A phenylalanine on one of the target's helices is the landmark of this site, its ring lying among smaller nonpolar side chains, with a short strand and a loop nearby. The target is a carbohydrate kinase PfkB domain-containing protein from Lactococcus lactis subsp. cremoris, and the binder was a 63-residue minibinder. All structures and binding outcomes here were computed, and none was measured in a lab.

Target sequence: MVLQNEIPHETNLAVAKFCKENAIKVLYNPAPARKTDLEMIEFVDYITPNEHECKELFPNEPLEEILAKYANRLIVTLGSEGVIFHNGNGVQKIPAIKAKVVDTTGAGDTFNGAFAFGLTENLSIVDSIQLAVVASHLSIHKFGAQGGMPILAEVEDKLKELNLNFYKEKKGL

Starting binder: SREEFERALRRLVELFRELRAQSSNPRDERELEEFFASIFRELARKYGISIREAYEILARVLQ

Here is the predicted structure of the unmutated complex.
Amino acid sequence: MVLQNEIPHETNLAVAKFCKENAIKVLYNPAPARKTDLEMIEFVDYITPNEHECKELFPNEPLEEILAKYANRLIVTLGSEGVIFHNGNGVQKIPAIKAKVVDTTGAGDTFNGAFAFGLTENLSIVDSIQLAVVASHLSIHKFGAQGGMPILAEVEDKLKELNLNFYKEKKGL
Amino acid sequence: SREEFERALRRLVELFRELRAQSSNPRDERELEEFFASIFRELARKYGISIREAYEILARVLQ
């Protein structure tokens, strides 16, 4: 389940609580940023702010400390620098594809959709982020700035081109 | 199980009726429908219910 901030806070909270009661994983994209978003954290499994939204949520805290506090839950997008999170042992950064600077606008919905898909398929957080980074990259090239979700075969082909082999590891599980 | 799915679905329908009653604009209603559809599919998957059977059960719940 993917939630975002174009819906009223009370609605998001009610939906998140229902999902938690039913063991439905919730990915919360706090875009656009709101002060009420902190209450949501208790009821969601993953949170995907960009740097700006993360600073709005946690205005007085260094990023590294917040990543550690929300290990394996707080996934911060960094645009052309990729994605950063704390894996429980340390801060881990997943790079963007080939220093692409334009992984910025319209790609956010594709990132969140692909990340949620990877988690639903029982991929690791890292592999799910890799999937989302590739999907976001392809959406920009396929549909311009407004982008759309590519089909799985297109994502798989790009992963092979980039020598990213996590799909083989999924079959070996 | 089918029974667990139907029980959860009845609670979902009840929740979304309340959320819709609080909403007064068509944009929020479309977003609520998309949330309902997403959660509905997740419940069917969780309980091993085919999407076809899940819609048949939903039709009974909505009556």
């Amino acid at each position: 389940m993917v939630l975002q901030n174009e819906i009223p806070h009370e609605t998001n909270l009610a939906v998140a609580k229902f999902c938690k009661e039913n063991a439905i994983k919730v990915l919360y994209n706090p875009a656009p940023a709101r002060k009420t978003d902190l209450e949501m954290i208790e009821f969601v499994d993953y949170i995907t702010p960009n740097e700006h939204e993360c600073k709005e949520l946690f205005p007085n805290e260094p990023l590294e400390e917040i990543l550690a506090k929300y290990a394996n839950r707080l996934i911060v997008t960094l645009g052309s620098e990729g994605v950063i999170f704390h894996n429980g042992n340390g801060v881990q950064k997943i790079p963007a594809i080939k220093a692409k600077v334009v992984d910025t606008t319209g790609a956010g919905d594709t990132f969140n959709g692909a990340f949620a898909f990877g988690l639903t398929e029982n991929l690791s957080i890292v592999d799910s982020i890799q999937l989302a980074v590739v999907a976001s990259h392809l959406s920009i090239h396929k549909f311009g700035a407004q982008g759309g979700m590519p089909i799985l075969a297109e994502v798989e082909d790009k992963l092979k081109e980039l020598n990213l082999n996590f799909y083989k590891e999924k079959k070996g599980l | 199980s089918r029974e667990e799915f139907e029980r959860a679905l009845r609670r979902l329908v009840e929740l979304f009726r309340e959320l819709r009653a609080q909403s007064s604009n068509p944009r929020d209603e479309r977003e609520l429908e998309e949330f309902f559809a997403s959660i509905f599919r997740e419940l069917a998957r969780k309980y091993g219910i085919s999407i076809r059977e899940a819609y048949e059960i939903l039709a009974r719940v909505l009556q």

At the start, the binder's first helix placed Leu12 and Leu15 against that ring, the target's Phe18. Its second helix ran from the target's Ile7, past Met1 and Leu3, to Asn22 and Ile24. Each design was built on the best one so far, called the template, and compared with it.

## Design 1: Asp28 to Glu

Changing the binder's Asp28 to Glu was predicted to improve binding. From the second helix, aspartate had only grazed the target's Pro8, whereas glutamate rested against both Ile7 and Pro8. The extra methylene probably let it reach this loop while keeping its charge. Although binder Arg45 lost a hydrogen bond to the backbone of target Thr120, this design became the template.

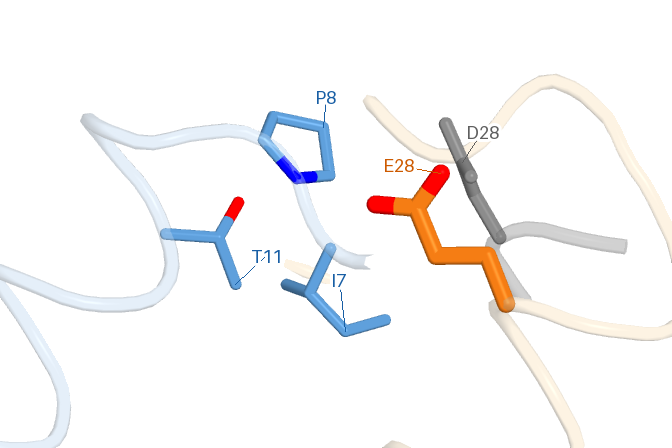
Asp28 to Glu near the target's Ile7, Pro8 and Thr11, with the old side chain gray, the new one orange and target residues blue. Dashes in these pictures mark polar contacts in a single prediction; the text follows the consensus of the predictions, so the two can differ.

## Design 2: Leu15 to Phe

Leu15 to Phe made a much poorer predicted binder. On the first helix, leucine had nestled against the target's Ala14 and Phe18. The variant could not be placed on the target with confidence, so its contacts are unknown, but a rigid ring may fit this spot badly.

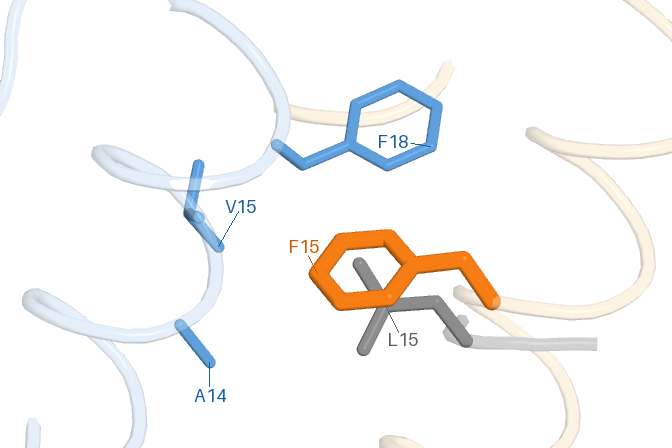
Leu15 to Phe beside the target's Ala14, Val15 and Phe18.

## Design 3: Lys46 to Leu

With Lys46 to Leu, predicted affinity was about the same. The second-helix lysine had touched the target's Asn22 and hydrogen-bonded to its backbone, while leucine leaned on target Ile24 instead. Trading a polar contact for a nonpolar one appeared to be an even exchange, and the template kept its lysine.

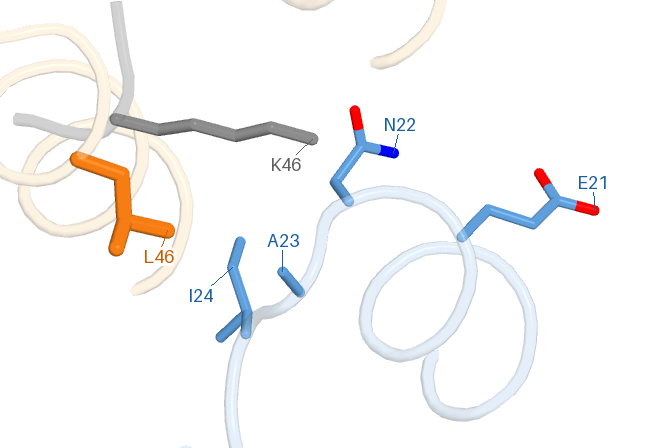
Lys46 to Leu with the target's Glu21, Asn22, Ala23 and Ile24.

## Design 4: Leu15 to Tyr

Leu15 to Tyr was predicted to impair binding severely. Leucine's fit against the target's Ala14 and Phe18 gave way to a complex with no reliable arrangement. Tyrosine is phenylalanine with an added hydroxyl, so the similar outcomes suggested trouble with the ring they share.

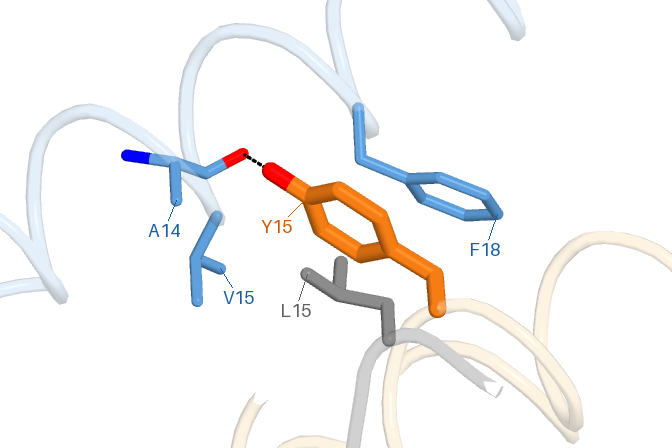
Leu15 to Tyr next to the target's Ala14, Val15 and Phe18.

## Design 5: Glu28 to Lys

Predicted affinity was far lower after Glu28 to Lys. Glutamate had lain against the target's Ile7 and Pro8, but the lysine variant had no dependable placement. Lysine is long enough to reach that loop, so the reversed charge is a plausible cause, though glutamate had shown no salt bridge to the target.

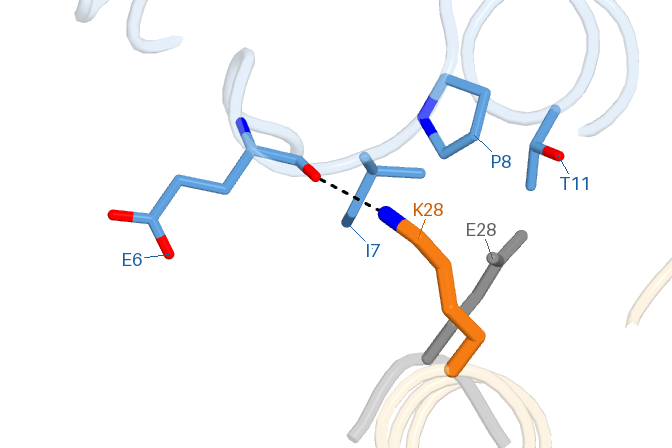
Glu28 to Lys near the target's Glu6, Ile7, Pro8 and Thr11.

## Design 6: Arg11 to Tyr and Leu19 to Met

Together, Arg11 to Tyr and Leu19 to Met gave a far poorer predicted binder. Both sit on the first helix, where arginine had formed a salt bridge with the target's Glu21 and leucine had touched its Thr11. The modelled complex was too uncertain to read, and neither substitution can be singled out.

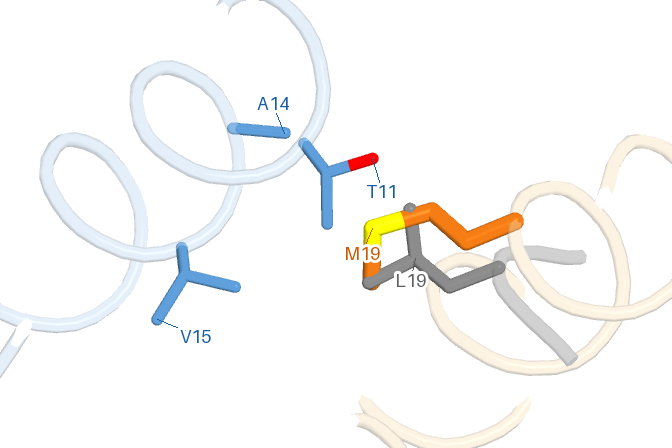
Leu19 to Met beside the target's Thr11, Ala14 and Val15.

## Design 7: Leu32 to His

Leu32 to His was predicted to weaken binding greatly. This second-helix leucine had only brushed the target's Thr11, and the variant found no convincing position on the target. So slight a contact hardly explains the loss. Perhaps leucine supported the binder's own fold in a way a polar ring could not.

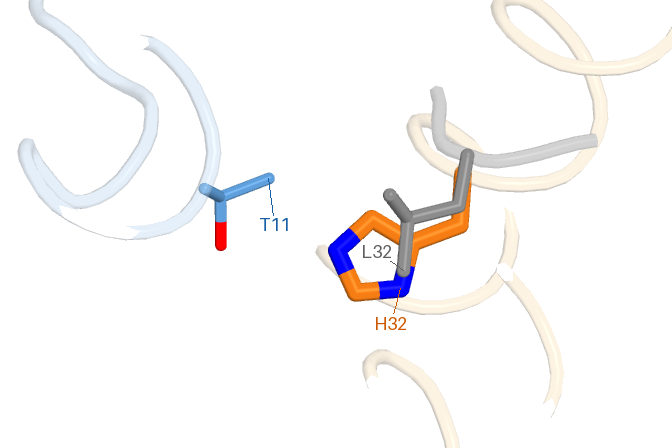
Leu32 to His with the target's Thr11.

## Design 8: Glu34 to Arg and Phe40 to Val

Combining Glu34 to Arg with Phe40 to Val produced a better predicted binder. Neither second-helix position had been in steady contact with the target. Arginine now skimmed the target's Val2 and Gln4, while valine stayed clear. Elsewhere, binder Arg45 regained its hydrogen bond to target Thr120, and binder Leu43 left target Phe18. These small shifts do not reveal which substitution helped, and both entered the template.

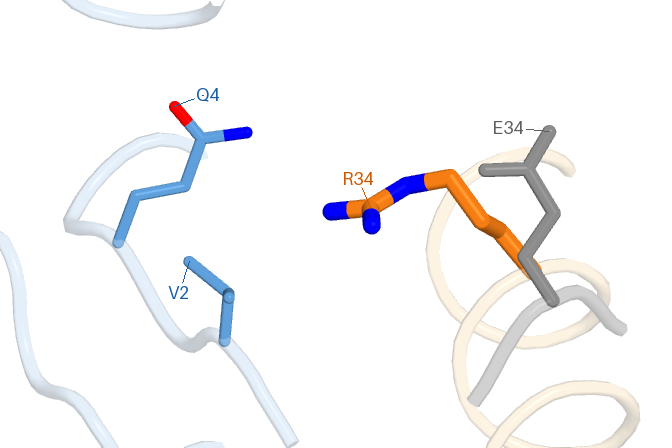
Glu34 to Arg near the target's Val2 and Gln4.

## Design 9: Arg11 to Glu

Arg11 to Glu left predicted binding essentially unchanged. The salt bridge to the target's Glu21 disappeared, glutamate made only glancing contact with target Phe18, and binder Leu43 returned to that ring. Since even a charge reversal was tolerated, the bridge probably contributed little. The template retained arginine.

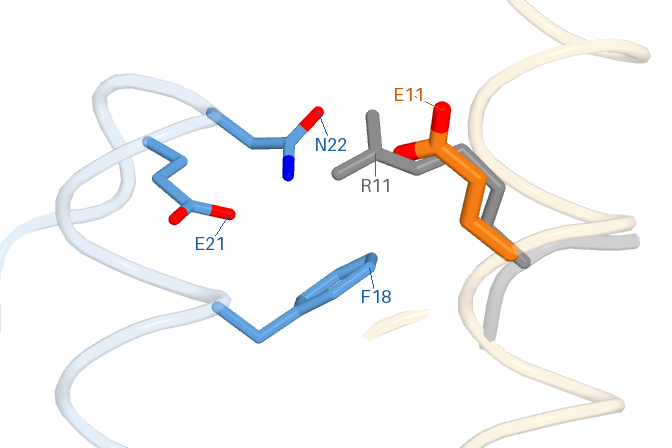
Arg11 to Glu with the target's Phe18, Glu21 and Asn22.

## Design 10: Arg11 to Pro and Leu43 to Phe

Predicted affinity fell steeply with Arg11 to Pro and Leu43 to Phe. Proline gave up the bridge to the target's Glu21 and scarcely reached its Phe18. On the second helix, phenylalanine kept leucine's contacts with target Asn22 and Ile24 and added Phe18. Binder Phe35 and Ile39 also gained contacts, while Arg45 lost its hydrogen bond. Proline may have disrupted the first helix, or the new ring may have crowded the interface, but the pairing leaves that open.

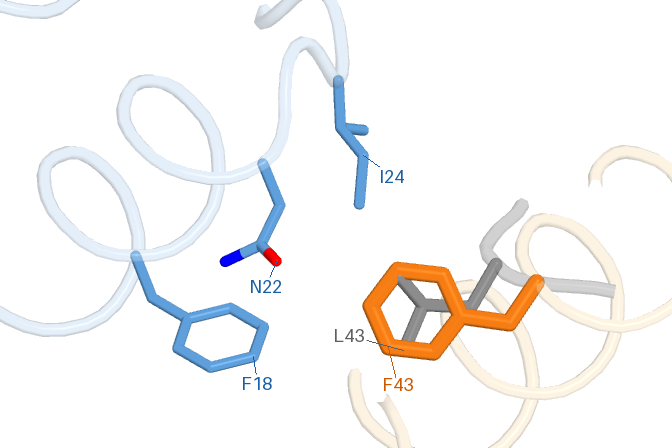
Leu43 to Phe beside the target's Phe18, Asn22 and Ile24.

## Design 11: Leu19 to Val and Glu28 to Arg

Leu19 to Val with Glu28 to Arg was predicted to impair binding heavily. Leucine had touched the target's Thr11 and glutamate its Pro8, but the variant's placement was unreliable. The result fits the idea that a positive charge is unsuitable at binder position 28, although valine, which is shorter than leucine and less at home in helices, could also be responsible.

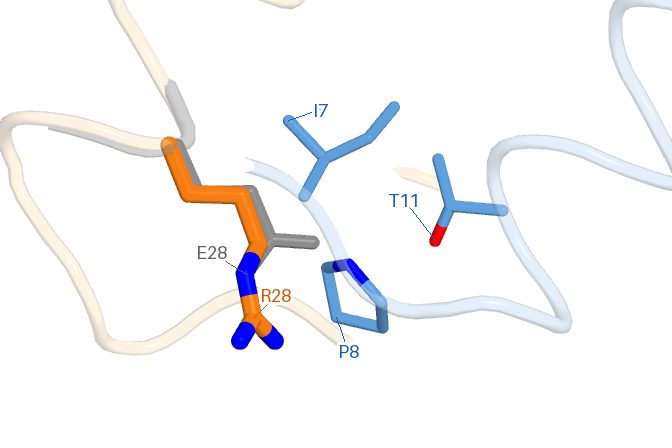
Glu28 to Arg, laid onto the earlier design's pose, near the target's Ile7, Pro8 and Thr11.

## Design 12: Glu42 to Asp

Glu42 to Asp was neither a better nor a poorer predicted binder. The shorter acid, on the second helix, stayed against the target's Ile24 and added a hydrogen bond to the backbone of its Met1. Meanwhile binder Arg45 lost its bond to target Thr120, possibly cancelling any gain. Glutamate remained in the template.

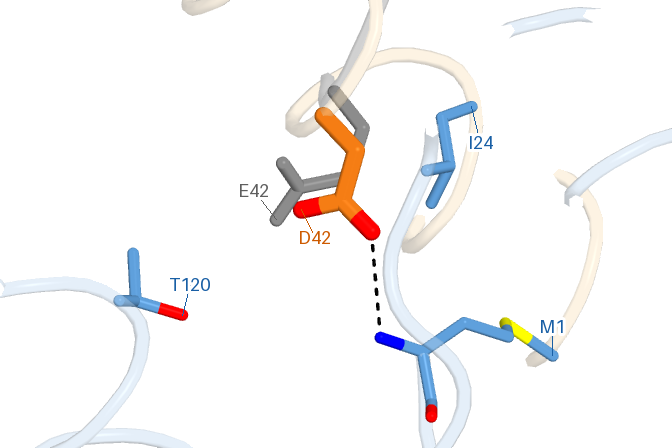
Glu42 to Asp with the target's Met1, Ile24 and Thr120.

## Design 13: Phe35 to Ile

Predicted affinity was higher with Phe35 to Ile. From the middle of the second helix, phenylalanine had covered the target's Met1, Leu3 and Ile7. Isoleucine kept Met1 and Leu3 but exchanged Ile7 for Val15. Binder Arg34 also gained a hydrogen bond to the backbone of target Val2, and binder Glu31 settled against target Glu6. A compact hydrophobic side chain may have let the helix sit more snugly. This became the template.

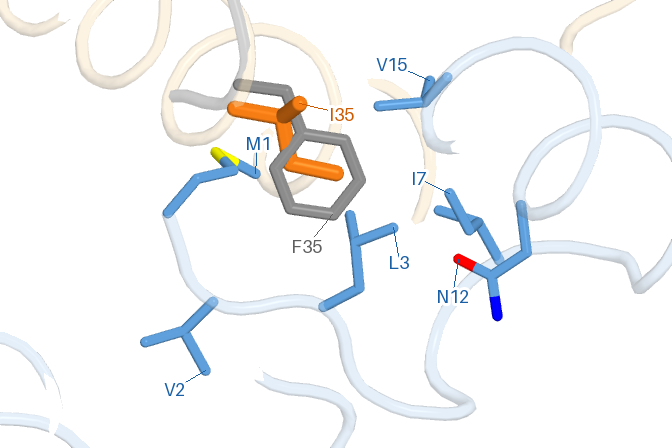
Phe35 to Ile among the target's Met1, Val2, Leu3, Ile7, Asn12 and Val15.

## Design 14: Ile35 to Arg

Ile35 to Arg made a far poorer predicted binder. Arginine still touched the target's Met1 and Leu3 and hydrogen-bonded to the backbone of its Val2, but it lost Val15. The contacts just gained by binder Glu31 and Arg34 vanished too. Putting a long, charged side chain into this nonpolar patch probably cost more than the new bond repaid.

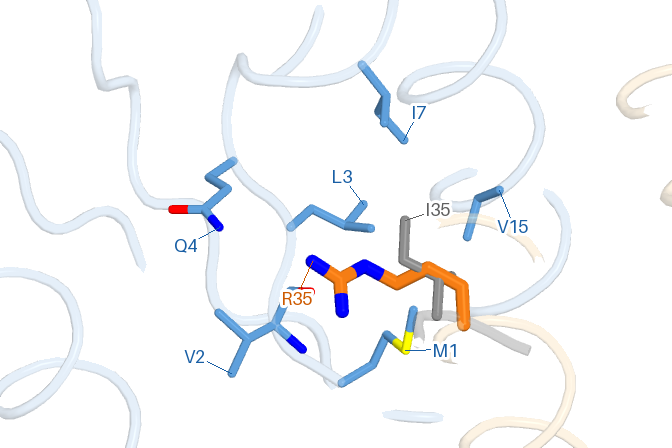
Ile35 to Arg among the target's Met1, Val2, Leu3, Gln4, Ile7 and Val15.

## Design 15: Leu15 to Gln

Leu15 to Gln was predicted to impair binding, though less drastically than the aromatic substitutions there. Glutamine lay against the target's Phe18 just as leucine had. The difference was presumably chemical, since a polar amide is costlier to shield from water and offers the ring less hydrophobic surface.

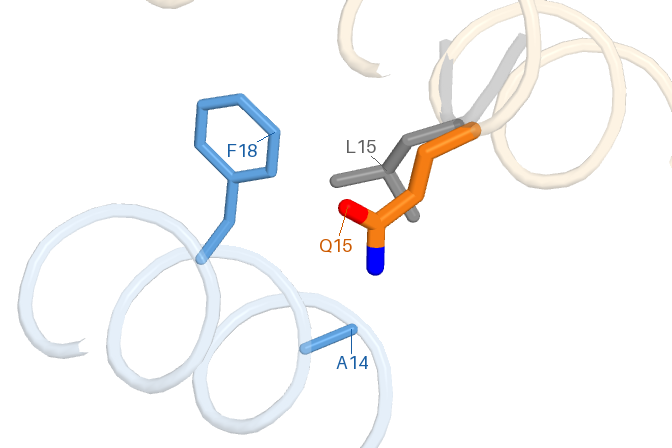
Leu15 to Gln beside the target's Ala14 and Phe18.

## Design 16: Leu15 to Tyr

On the current template, Leu15 to Tyr lowered predicted affinity sharply. This time its contacts could be read: tyrosine kept the target's Phe18, touched its Ala14 and hydrogen-bonded to that alanine's backbone. However, binder Phe16 lost contact with target Val15, and binder Arg27 lost a salt bridge to target Glu6. The bulky ring may have made its own contacts by pushing the binder out of position.

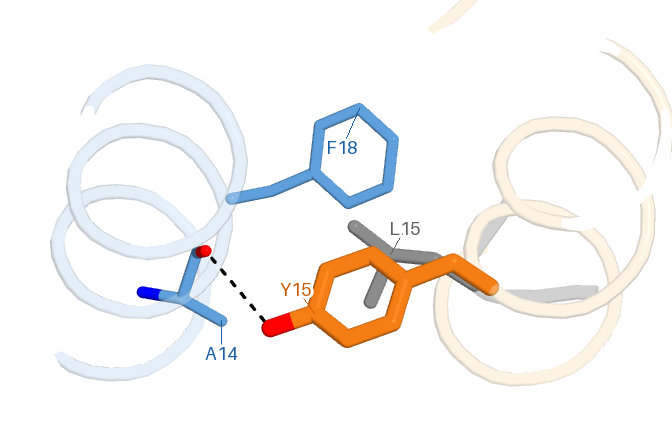
Leu15 to Tyr against the target's Ala14 and Phe18.

## Design 17: Leu19 to His

Predicted binding held roughly steady after Leu19 to His. Leucine had touched only the target's Thr11, whereas histidine hydrogen-bonded to it and also reached target Glu10 and Ala14. Binder Ile35 and Leu43 picked up contacts, while Arg45 lost its hydrogen bond. This partly polar stretch of the target seemed to accept either side chain, and leucine stayed.

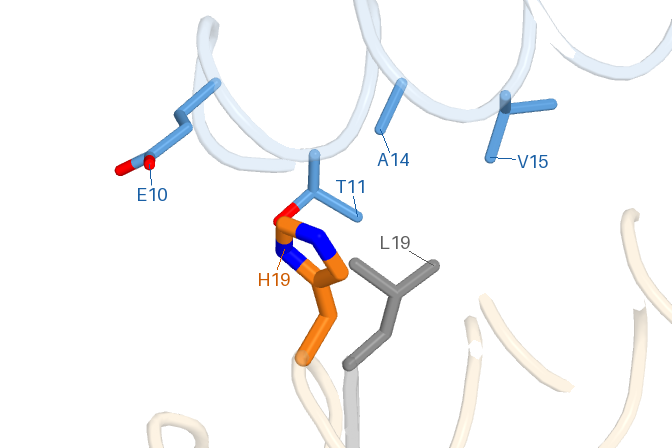
Leu19 to His with the target's Glu10, Thr11, Ala14 and Val15.

## Design 18: Arg27 to Gly

Arg27 to Gly made no appreciable difference to predicted affinity. Glycine, near the start of the second helix, had no lasting contact to replace arginine's salt bridge with the target's Glu6. Binder Arg45's hydrogen bond went as well. The bridge was probably worth little, as is common for charge pairs open to water. The template was unchanged.

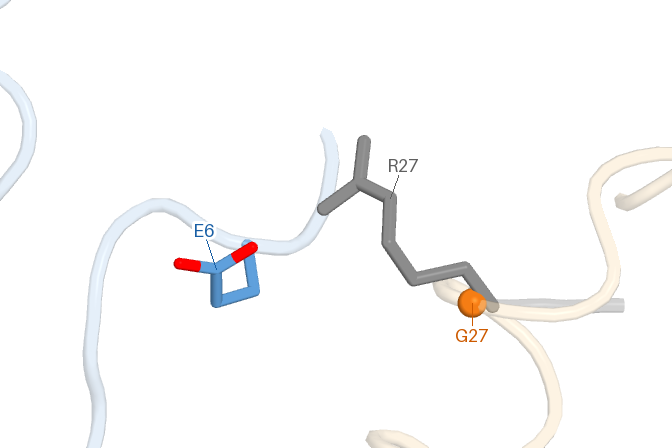
Arg27 to Gly near the target's Glu6.

## Design 19: Leu12 to Trp and Leu43 to Trp

The pair Leu12 to Trp and Leu43 to Trp yielded a much poorer predicted binder. Binder Trp12 stayed on the target's Phe18, and Trp43 added that ring to leucine's contacts with target Asn22 and Ile24. However, binder Phe16, Ile39 and Glu42 came away from target Val15, Phe18 and Ile24, respectively, though Glu42 gained a backbone hydrogen bond to target Met1. Crowding around Phe18 is a reasonable inference, but it cannot be pinned on either tryptophan.

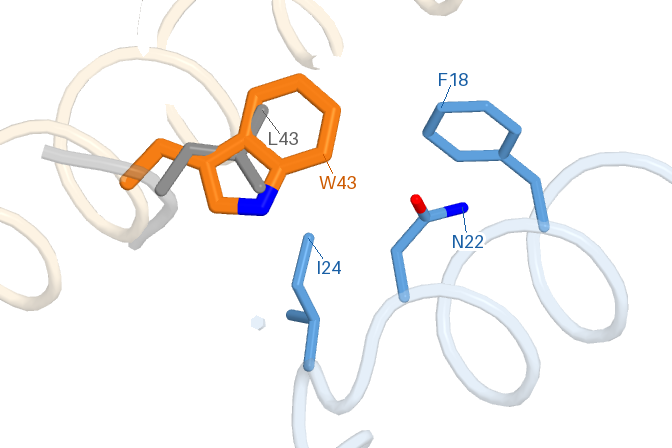
Leu43 to Trp beside the target's Phe18, Asn22 and Ile24.

## The best design and what the target wants

Design 13 was the best overall, carrying Asp28 to Glu, Glu34 to Arg, Phe35 to Ile and Phe40 to Val. Its predicted affinity was far higher than the starting binder's, and its interface was modelled with confidence.

Final binder: SREEFERALRRLVELFRELRAQSSNPREERELERIFASIVRELARKYGISIREAYEILARVLQ

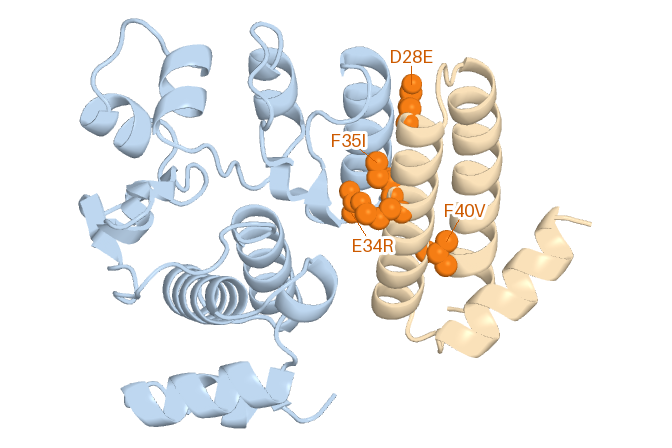
The whole final complex, with the target pale blue, the binder pale orange and side chains that differ from the start as orange spheres.

The predictions favor a core of medium-sized hydrophobic side chains. Binder Leu12, Leu15 and Ile39 surround the target's Phe18, with Leu43 alongside on target Asn22 and Ile24. Binder position 35 did best with isoleucine, against target Met1, Leu3 and Val15. Near the loop holding target Ile7 and Pro8, binder position 28 did best with glutamate. Arg34, which reaches the target's strand backbone, and Val40 are favored as a pair.

The edges looked more forgiving. Single substitutions at binder positions 11, 19, 27, 42 and 46 changed salt bridges and hydrogen bonds with little predicted effect.

The predictions argue against aromatic rings or glutamine at binder position 15, a positive charge at 28 or 35, and histidine at 32. Larger rings at 12 and 43 and proline at 11 are also suspect, though they appeared only in pairs. Added contacts often came without any predicted gain, so the fit and chemistry of each side chain appear to matter more than how much of the target it touches.